# Changing a minibinder against a response regulatory domain

The target is a response regulatory domain-containing protein from Acidobacteriota.

Target sequence: MPPRKTSRSPRPLILVIDENEQNRVMLRFYLTKEYYDVVEALTSQEAFQKAMEMPPDLVMIDLNNPHLSGVLTAQRLRSIQGMSHVPIIAYAGPDSQACRDAVLASGCDAYVIKPVNPSVMMNVIKSQLHRRSTGVLPSSDVTQLIFAAK

Starting binder: HRSFDRFLYAFLYSGDGDSENIFDSWELDEFFDFMREHARELEEEFKDSDNDEARKKIRELKDALDNYKEMDPKEAVIKVLRLFDKIFELR

Predicted structure:
Amino acid sequence: MPPRKTSRSPRPLILVIDENEQNRVMLRFYLTKEYYDVVEALTSQEAFQKAMEMPPDLVMIDLNNPHLSGVLTAQRLRSIQGMSHVPIIAYAGPDSQACRDAVLASGCDAYVIKPVNPSVMMNVIKSQLHRRSTGVLPSSDVTQLIFAAK
Amino acid sequence: HRSFDRFLYAFLYSGDGDSENIFDSWELDEFFDFMREHARELEEEFKDSDNDEARKKIRELKDALDNYKEMDPKEAVIKVLRLFDKIFELR
Repeated sequence: MPPRKTSRSPRPLILVIDENEQNRVMLRFYLTKEYYDVVEALTSQEAFQKAMEMPPDLVMIDLNNPHLSGVLTAQRLRSIQGMSHVPIIAYAGPDSQACRDAVLASGCDAYVIKPVNPSVMMNVIKSQLHRRSTGVLPSSDVTQLIFAAK
Repeated sequence: HRSFDRFLYAFLYSGDGDSENIFDSWELDEFFDFMREHARELEEEFKDSDNDEARKKIRELKDALDNYKEMDPKEAVIKVLRLFDKIFELR
């Protein structure tokens, strides 16, 4: 297994899958501010290429944009070797049963309901990175679903 | 601050289709006030650094923060956030 390019205190690598520049810019700001490394993907194909090239420690994916391909992208990322335990956080809105069903079918480990407070979002990310080390498989955990901003 | 959180919420959701009504002017002013506080913290972090590139980017950031009303609000927010990102990478 090749080492990450950092030497002493490697920053977690976050893959952000979102075709909207404003969303990516905002997420990148908060993630890099917290010393995470960020790689962006605008399309499903780009996300696959980047995940295979350098497996991320966590994936964030916007399910609003693209309509169906976001769910398929999450499912396909899960099938990549070495990605079975990498947390995938979906963010979507507004909250609905159809949205929740789509998220759960996608193989995502958690989801955040828009609108989201940045502090809540960062806590979800930290929580998911911690759970990655324990190997606990997420499901329709009510606690994860209530991380949405109120 | 609630005004700040509402601004970030509006900014995040503007990417979902409606960019015309992204910002109220008073929320925009509060966003940039908050960003100026962050810029001061960042400037202090690099105070004793030999990193000339970081100092140059911090000057660019301060100029953008002082002159944000000279440009389109959405573009100003994006520019400022990208400048912060580049400076964070130099840490």

All structures and shifts in binding described here are computed predictions, not measurements.

## 1. Positions 5, 9 and 81

Problem: The binder's Asp5 hydrogen-bonds to target Asn117, Tyr9 touches target Pro115, and Leu81 rests against target Val25, Met26 and Phe29. What happens with alanine in place of Asp5, phenylalanine in place of Tyr9 and valine in place of Leu81?

Solution: Predicted binding is greatly reduced, and the starting design remains the running best. No reliable pose emerges. Valine may be too short for this hydrophobic patch, but the changes cannot be judged separately.

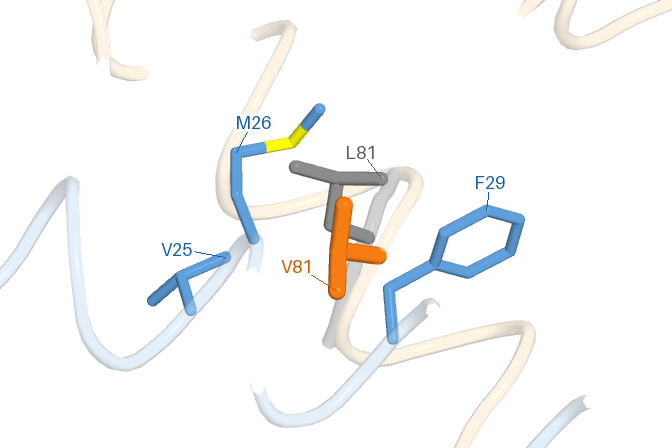
Valine in place of Leu81 beside target Val25, Met26 and Phe29, with the old side chain gray, the new one orange and target residues blue. Throughout, dashed lines are the polar contacts of just the one model drawn; only those that persist from model to model count as bonds in the text.

## 2. Positions 45 and 84

Problem: Binder Glu45 grazes target Tyr35, while Phe84 meets target Phe29. What about lysine in place of Glu45 and tyrosine in place of Phe84?

Solution: This mutant has sharply reduced predicted binding. Its placement is uncertain, so the cost of burying tyrosine's hydroxyl is only a possible cause.

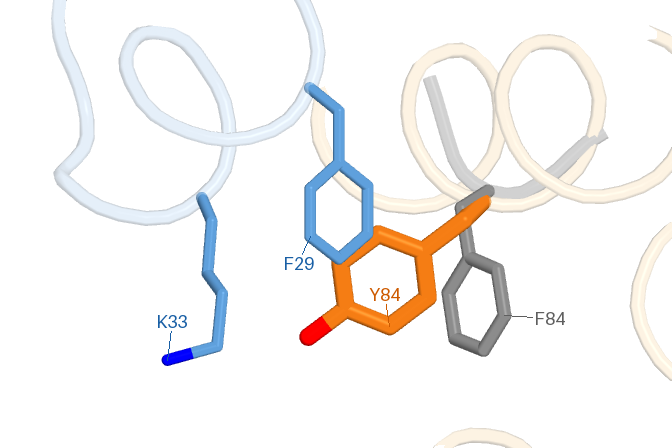
Tyrosine in place of Phe84, overlaid on the earlier pose near target Phe29 and Lys33.

## 3. Positions 11 and 74

Problem: Binder Phe11 touches target Gln22 and Met26, and binder Lys74 also reaches that glutamine. How do methionine in place of Phe11 and glutamine in place of Lys74 fare?

Solution: Predicted binding is reduced. The modelled complex is too uncertain to show why.

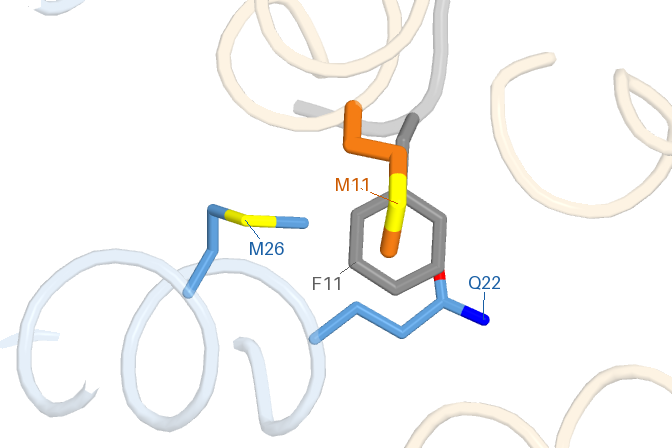
Methionine in place of Phe11, with target Gln22 and Met26.

## 4. Positions 5 and 81

Problem: Binder Asp5 bonds to target Asn117, and Leu81 covers target Val25, Met26 and Phe29. What follows from glutamate in place of Asp5 and methionine in place of Leu81?

Solution: The pair greatly reduces predicted binding and yields no dependable pose. Both changes preserve chemical character, which suggests that length or shape matters at one site or both.

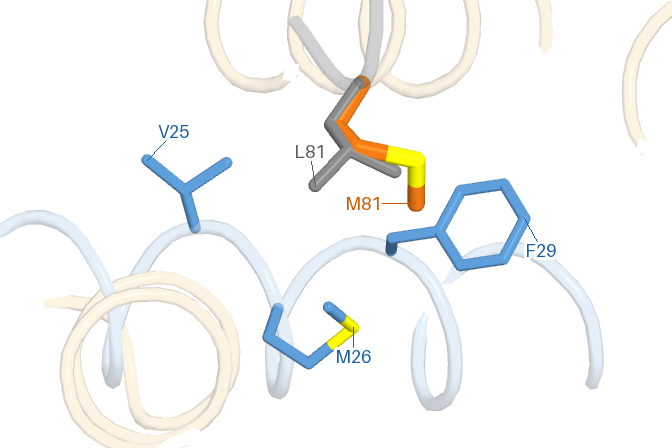
Methionine in place of Leu81, overlaid on the earlier pose beside target Val25, Met26 and Phe29.

## 5. Positions 12 and 22

Problem: Binder Leu12 lies against target Met26, and binder Ile22 brushes target Gln22. What comes of methionine in place of Leu12 and lysine in place of Ile22?

Solution: Predicted binding is improved, and this mutant becomes the running best. Met12 keeps the contact with target Met26, while Lys22 has no lasting partner. Binder Phe4, Phe88 and Glu89 gain contacts, though Asp5 loses target Asn117 and Leu8 loses target Pro118. Flexible methionine may let the interface settle differently, but either change could be responsible.

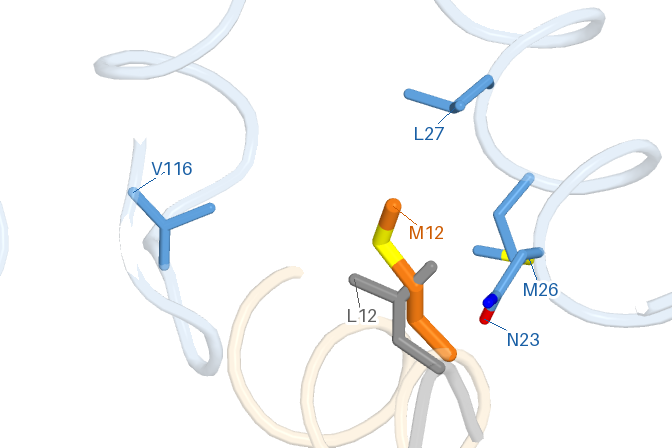
Methionine in place of Leu12, with target Asn23, Met26, Leu27 and Val116.

## 6. Positions 84 and 88

Problem: Binder Phe84 and Phe88 share target Phe29. Phe88 also touches target Thr32 and Lys33, and its backbone bonds to target Arg11. What does tryptophan in place of each do?

Solution: It greatly reduces predicted binding. Trp84 spreads across target Phe29, Thr32 and Lys33, Trp88 shifts to target Thr32 and Tyr35, and binder Arg91 loses hydrogen bonds. The larger rings probably crowd the end of the binder's helix.

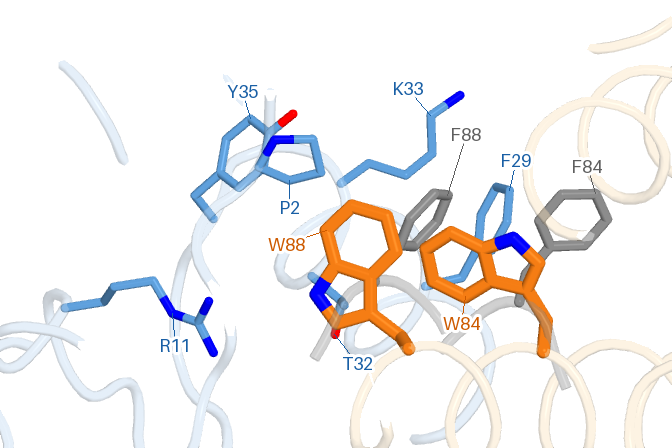
Tryptophan in place of Phe84 and Phe88, with target Arg11, Phe29, Thr32, Lys33 and Tyr35.

## 7. Positions 8, 82 and 89

Problem: Binder Leu8 touches target Met26 and Tyr30. Arg82 forms a salt bridge with target Glu21, touching target Val25 and lying near target Arg24, while Glu89 pairs with target Arg28 and meets target Thr32. What about alanine in place of Leu8 and glutamine in place of both Arg82 and Glu89?

Solution: Together they improve predicted binding and are carried forward. Ala8 keeps both partners and Gln82 keeps target Val25, but Gln89 only skims the target. Binder Phe4 gains target Tyr30, and binder Asp5 and Lys74 gain hydrogen bonds. A closer fit and less repulsion from target Arg24 may outweigh the lost salt bridges.

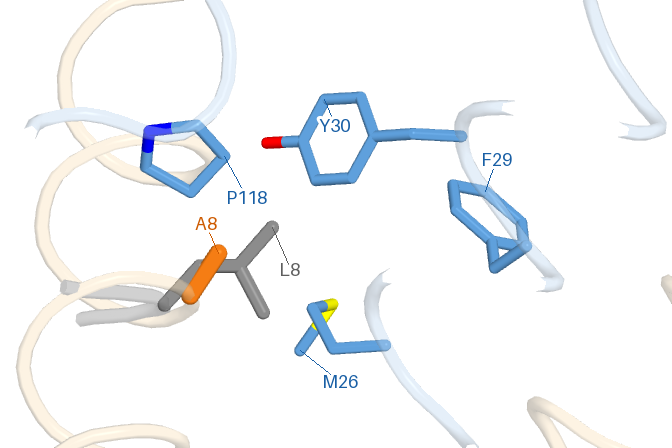
Alanine in place of Leu8, with target Met26, Phe29, Tyr30 and Pro118.

## 8. Positions 38 and 91

Problem: Binder His38 grazes target Lys33. Arg91 lies against target Tyr35 and hydrogen-bonds to target Arg11 and the backbone of target Thr32 and Lys33. How do aspartate in place of His38 and leucine in place of Arg91 fare?

Solution: Predicted binding is reduced. Asp38 gains a salt bridge to target Lys33, but Leu91 holds no stable contact and binder Phe88 loses packing. The new charge pair apparently cannot replace the arginine's anchoring.

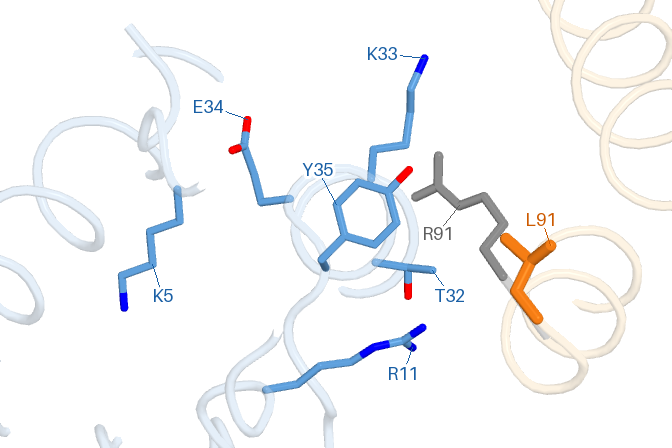
Leucine in place of Arg91, with target Arg11, Thr32, Lys33 and Tyr35.

## 9. Positions 81 and 88

Problem: Binder Leu81 covers target Val25, Met26 and Phe29, and Phe88 covers target Phe29, Thr32 and Lys33. What happens with isoleucine in place of Leu81 and asparagine in place of Phe88?

Solution: There is a large reduction in predicted binding. Ile81 retains its partners, whereas Asn88 makes only a hydrogen bond to target Thr32. Losing the ring's broad nonpolar surface is the likelier cause.

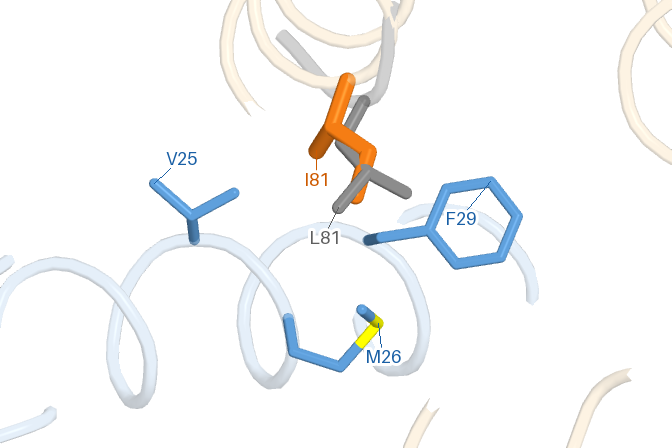
Isoleucine in place of Leu81, with target Val25, Met26 and Phe29.

## 10. Positions 11 and 85

Problem: Binder Phe11 contacts target Gln22 and Met26, while Asp85 pairs with target Arg28 and hydrogen-bonds to target Thr32. What about serine in place of Phe11 and tyrosine in place of Asp85?

Solution: Predicted binding is greatly reduced, with no trustworthy pose. Serine might leave a gap, or tyrosine might be too bulky.

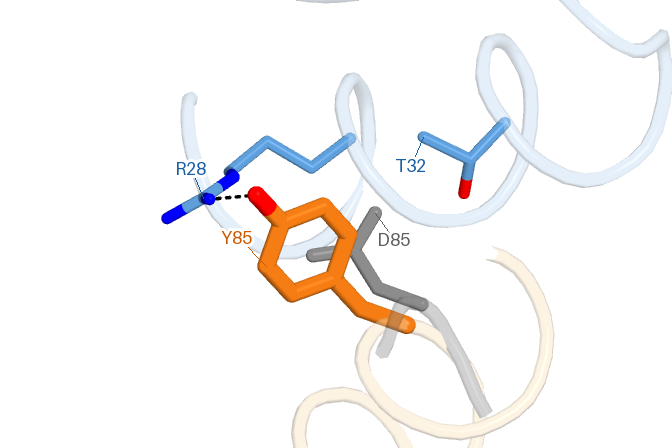
Tyrosine in place of Asp85, with target Arg28 and Thr32.

## 11. Positions 9, 12 and 88

Problem: Binder Tyr9 touches target Pro115, Val116 and Ala149; Met12 touches target Asn23, Met26 and Leu27; and Phe88 touches target Phe29, Thr32 and Lys33. What follows from arginine in place of Tyr9, glutamine in place of Met12 and leucine in place of Phe88?

Solution: The mutant shows reduced predicted binding. Arg9 loses target Ala149, and Gln12 bonds to target Asn23 but loses target Leu27. Leu88 keeps the packing, without the backbone bond to target Arg11. Polar glutamine may suit its largely hydrophobic site less well than methionine.

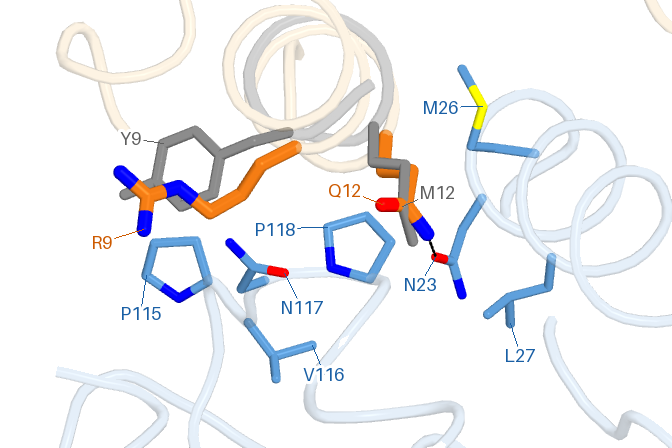
Glutamine in place of Met12 and arginine in place of Tyr9, with target Asn23, Met26, Leu27, Pro115 and Val116.

## 12. Positions 5, 9 and 72

Problem: Binder Asp5 now hydrogen-bonds to target Tyr30 and Ser119, Tyr9 meets target Pro115, Val116 and Ala149, and Asp72 has no regular partner. What comes of threonine in place of Asp5, phenylalanine in place of Tyr9 and arginine in place of Asp72?

Solution: These changes reduce predicted binding. Thr5 loses the hydrogen bonds and Phe9 retains only target Pro115, which plausibly loosens the binder's first helix.

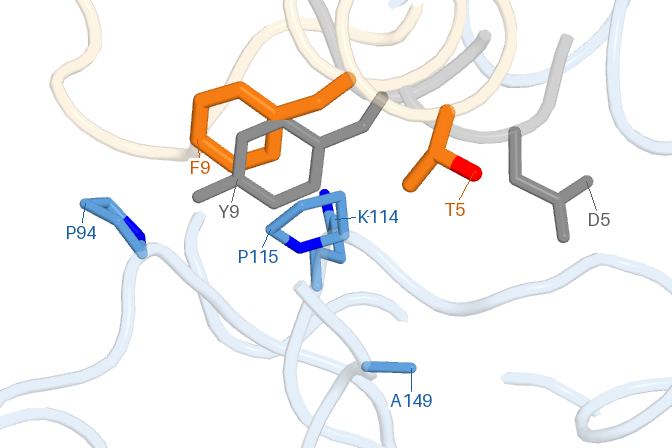
Phenylalanine in place of Tyr9 and threonine in place of Asp5, with the old binder overlaid on the new pose near target Lys114, Pro115 and Ala149.

## 13. Positions 4 and 5

Problem: Binder Phe4 sits against target Phe29 and Tyr30, and Asp5 bonds to target Tyr30 and Ser119. How do leucine in place of Phe4 and alanine in place of Asp5 fare?

Solution: Predicted binding is reduced. Leu4 misses target Phe29, and alanine's side chain cannot hydrogen-bond. Either loss could matter.

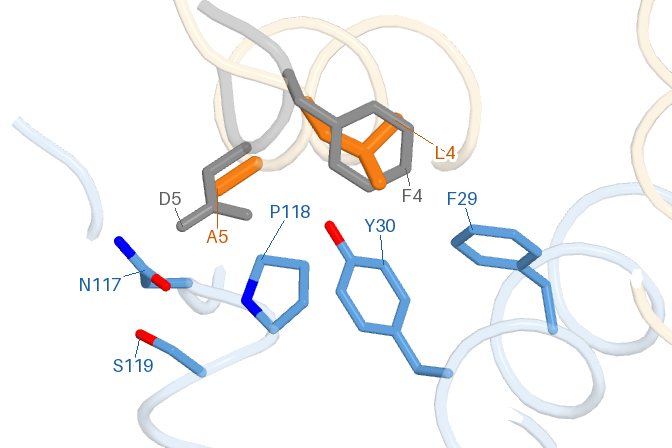
Leucine in place of Phe4 and alanine in place of Asp5, with target Phe29, Tyr30 and Ser119.

## 14. Positions 18 and 85

Problem: Binder Asp18 lies in a loop without persistent target contact, while Asp85 pairs with target Arg28 and bonds to target Thr32. What happens with proline in place of Asp18 and alanine in place of Asp85?

Solution: Predicted binding is improved, so both changes join the running best. Ala85 nestles against target Arg28 and Thr32, binder Gln89 gains target Thr32, and Pro18 stays unengaged. Small, helix-favoring alanine may fit well enough to offset the lost polar bonds, or proline may stiffen the loop.

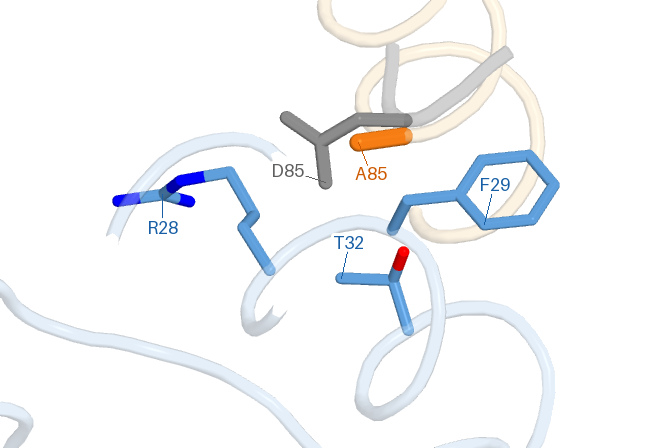
Alanine in place of Asp85, with target Arg28, Phe29 and Thr32.

## 15. Positions 5 and 42

Problem: Binder Asp5 bonds to target Tyr30 and Ser119, whereas Leu42 makes no consistent target contact. What about threonine in place of Asp5 and lysine in place of Leu42?

Solution: Predicted binding is sharply reduced, and the pose is unresolved. Mutant 12 carries the same threonine and loses less, so lysine may be disturbing the binder's own fold.

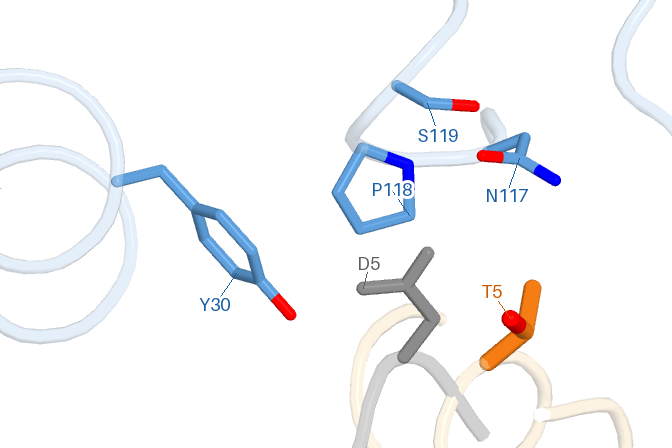
Threonine in place of Asp5, with target Tyr30, Asn117, Pro118 and Ser119.

## 16. Positions 45, 81 and 88

Problem: Binder Glu45 brushes target Tyr35, Leu81 covers target Val25, Met26 and Phe29, and Phe88 covers target Phe29, Thr32 and Lys33. What follows from aspartate in place of Glu45, methionine in place of Leu81 and isoleucine in place of Phe88?

Solution: The result is greatly reduced predicted binding. Met81 keeps its partners, but Asp45 disengages, Ile88 hardly reaches target Thr32, and binder Arg91 loses its bonds to the target backbone. Isoleucine, branched close to the backbone, may fill the ring's space poorly.

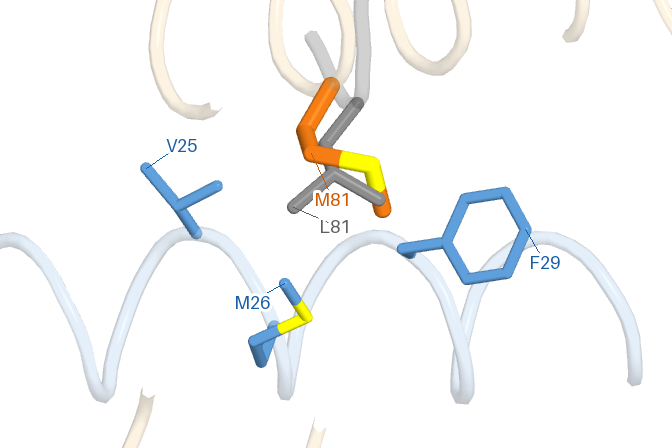
Methionine in place of Leu81, with target Val25, Met26 and Phe29.

## What the predictions favor

Mutant 14 is the overall best, with predicted binding greatly improved over the start. It carries Ala8, Met12, Pro18, Lys22, Gln82, Ala85 and Gln89.

Final binder: HRSFDRFAYAFMYSGDGPSENKFDSWELDEFFDFMREHARELEEEFKDSDNDEARKKIRELKDALDNYKEMDPKEAVIKVLQLFAKIFQLR

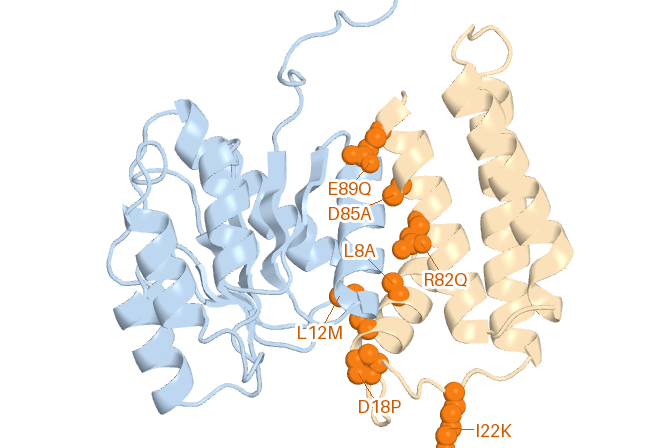
The final complex, with the target pale blue, the binder pale orange and side chains that differ from the start as orange spheres.

Because every mutant combines changes, preferences at single positions are inferred. The predictions favor two binder helices covering the target's hydrophobic Val25, Met26, Phe29 and Tyr30. The first supplies aromatic Phe4 and Phe11, small Ala8 and flexible, nonpolar Met12. Its Asp5 hydrogen-bonds to target Tyr30 and Ser119, and its Tyr9 and Tyr13 lie along the target's Pro115 loop.

The binder's last helix does best with leucine at 81 and phenylalanine at 84 and 88, followed by Arg91 as a hydrogen-bonding anchor. Neutral residues serve at 82, 85 and 89, with a small one at 85, so the starting salt bridges appear dispensable.

The predictions argue against enlarging the rings at 84 and 88, reshaping Leu81, removing the ring at 11 or 88, replacing Asp5 or Arg91, and putting a charge at binder position 42.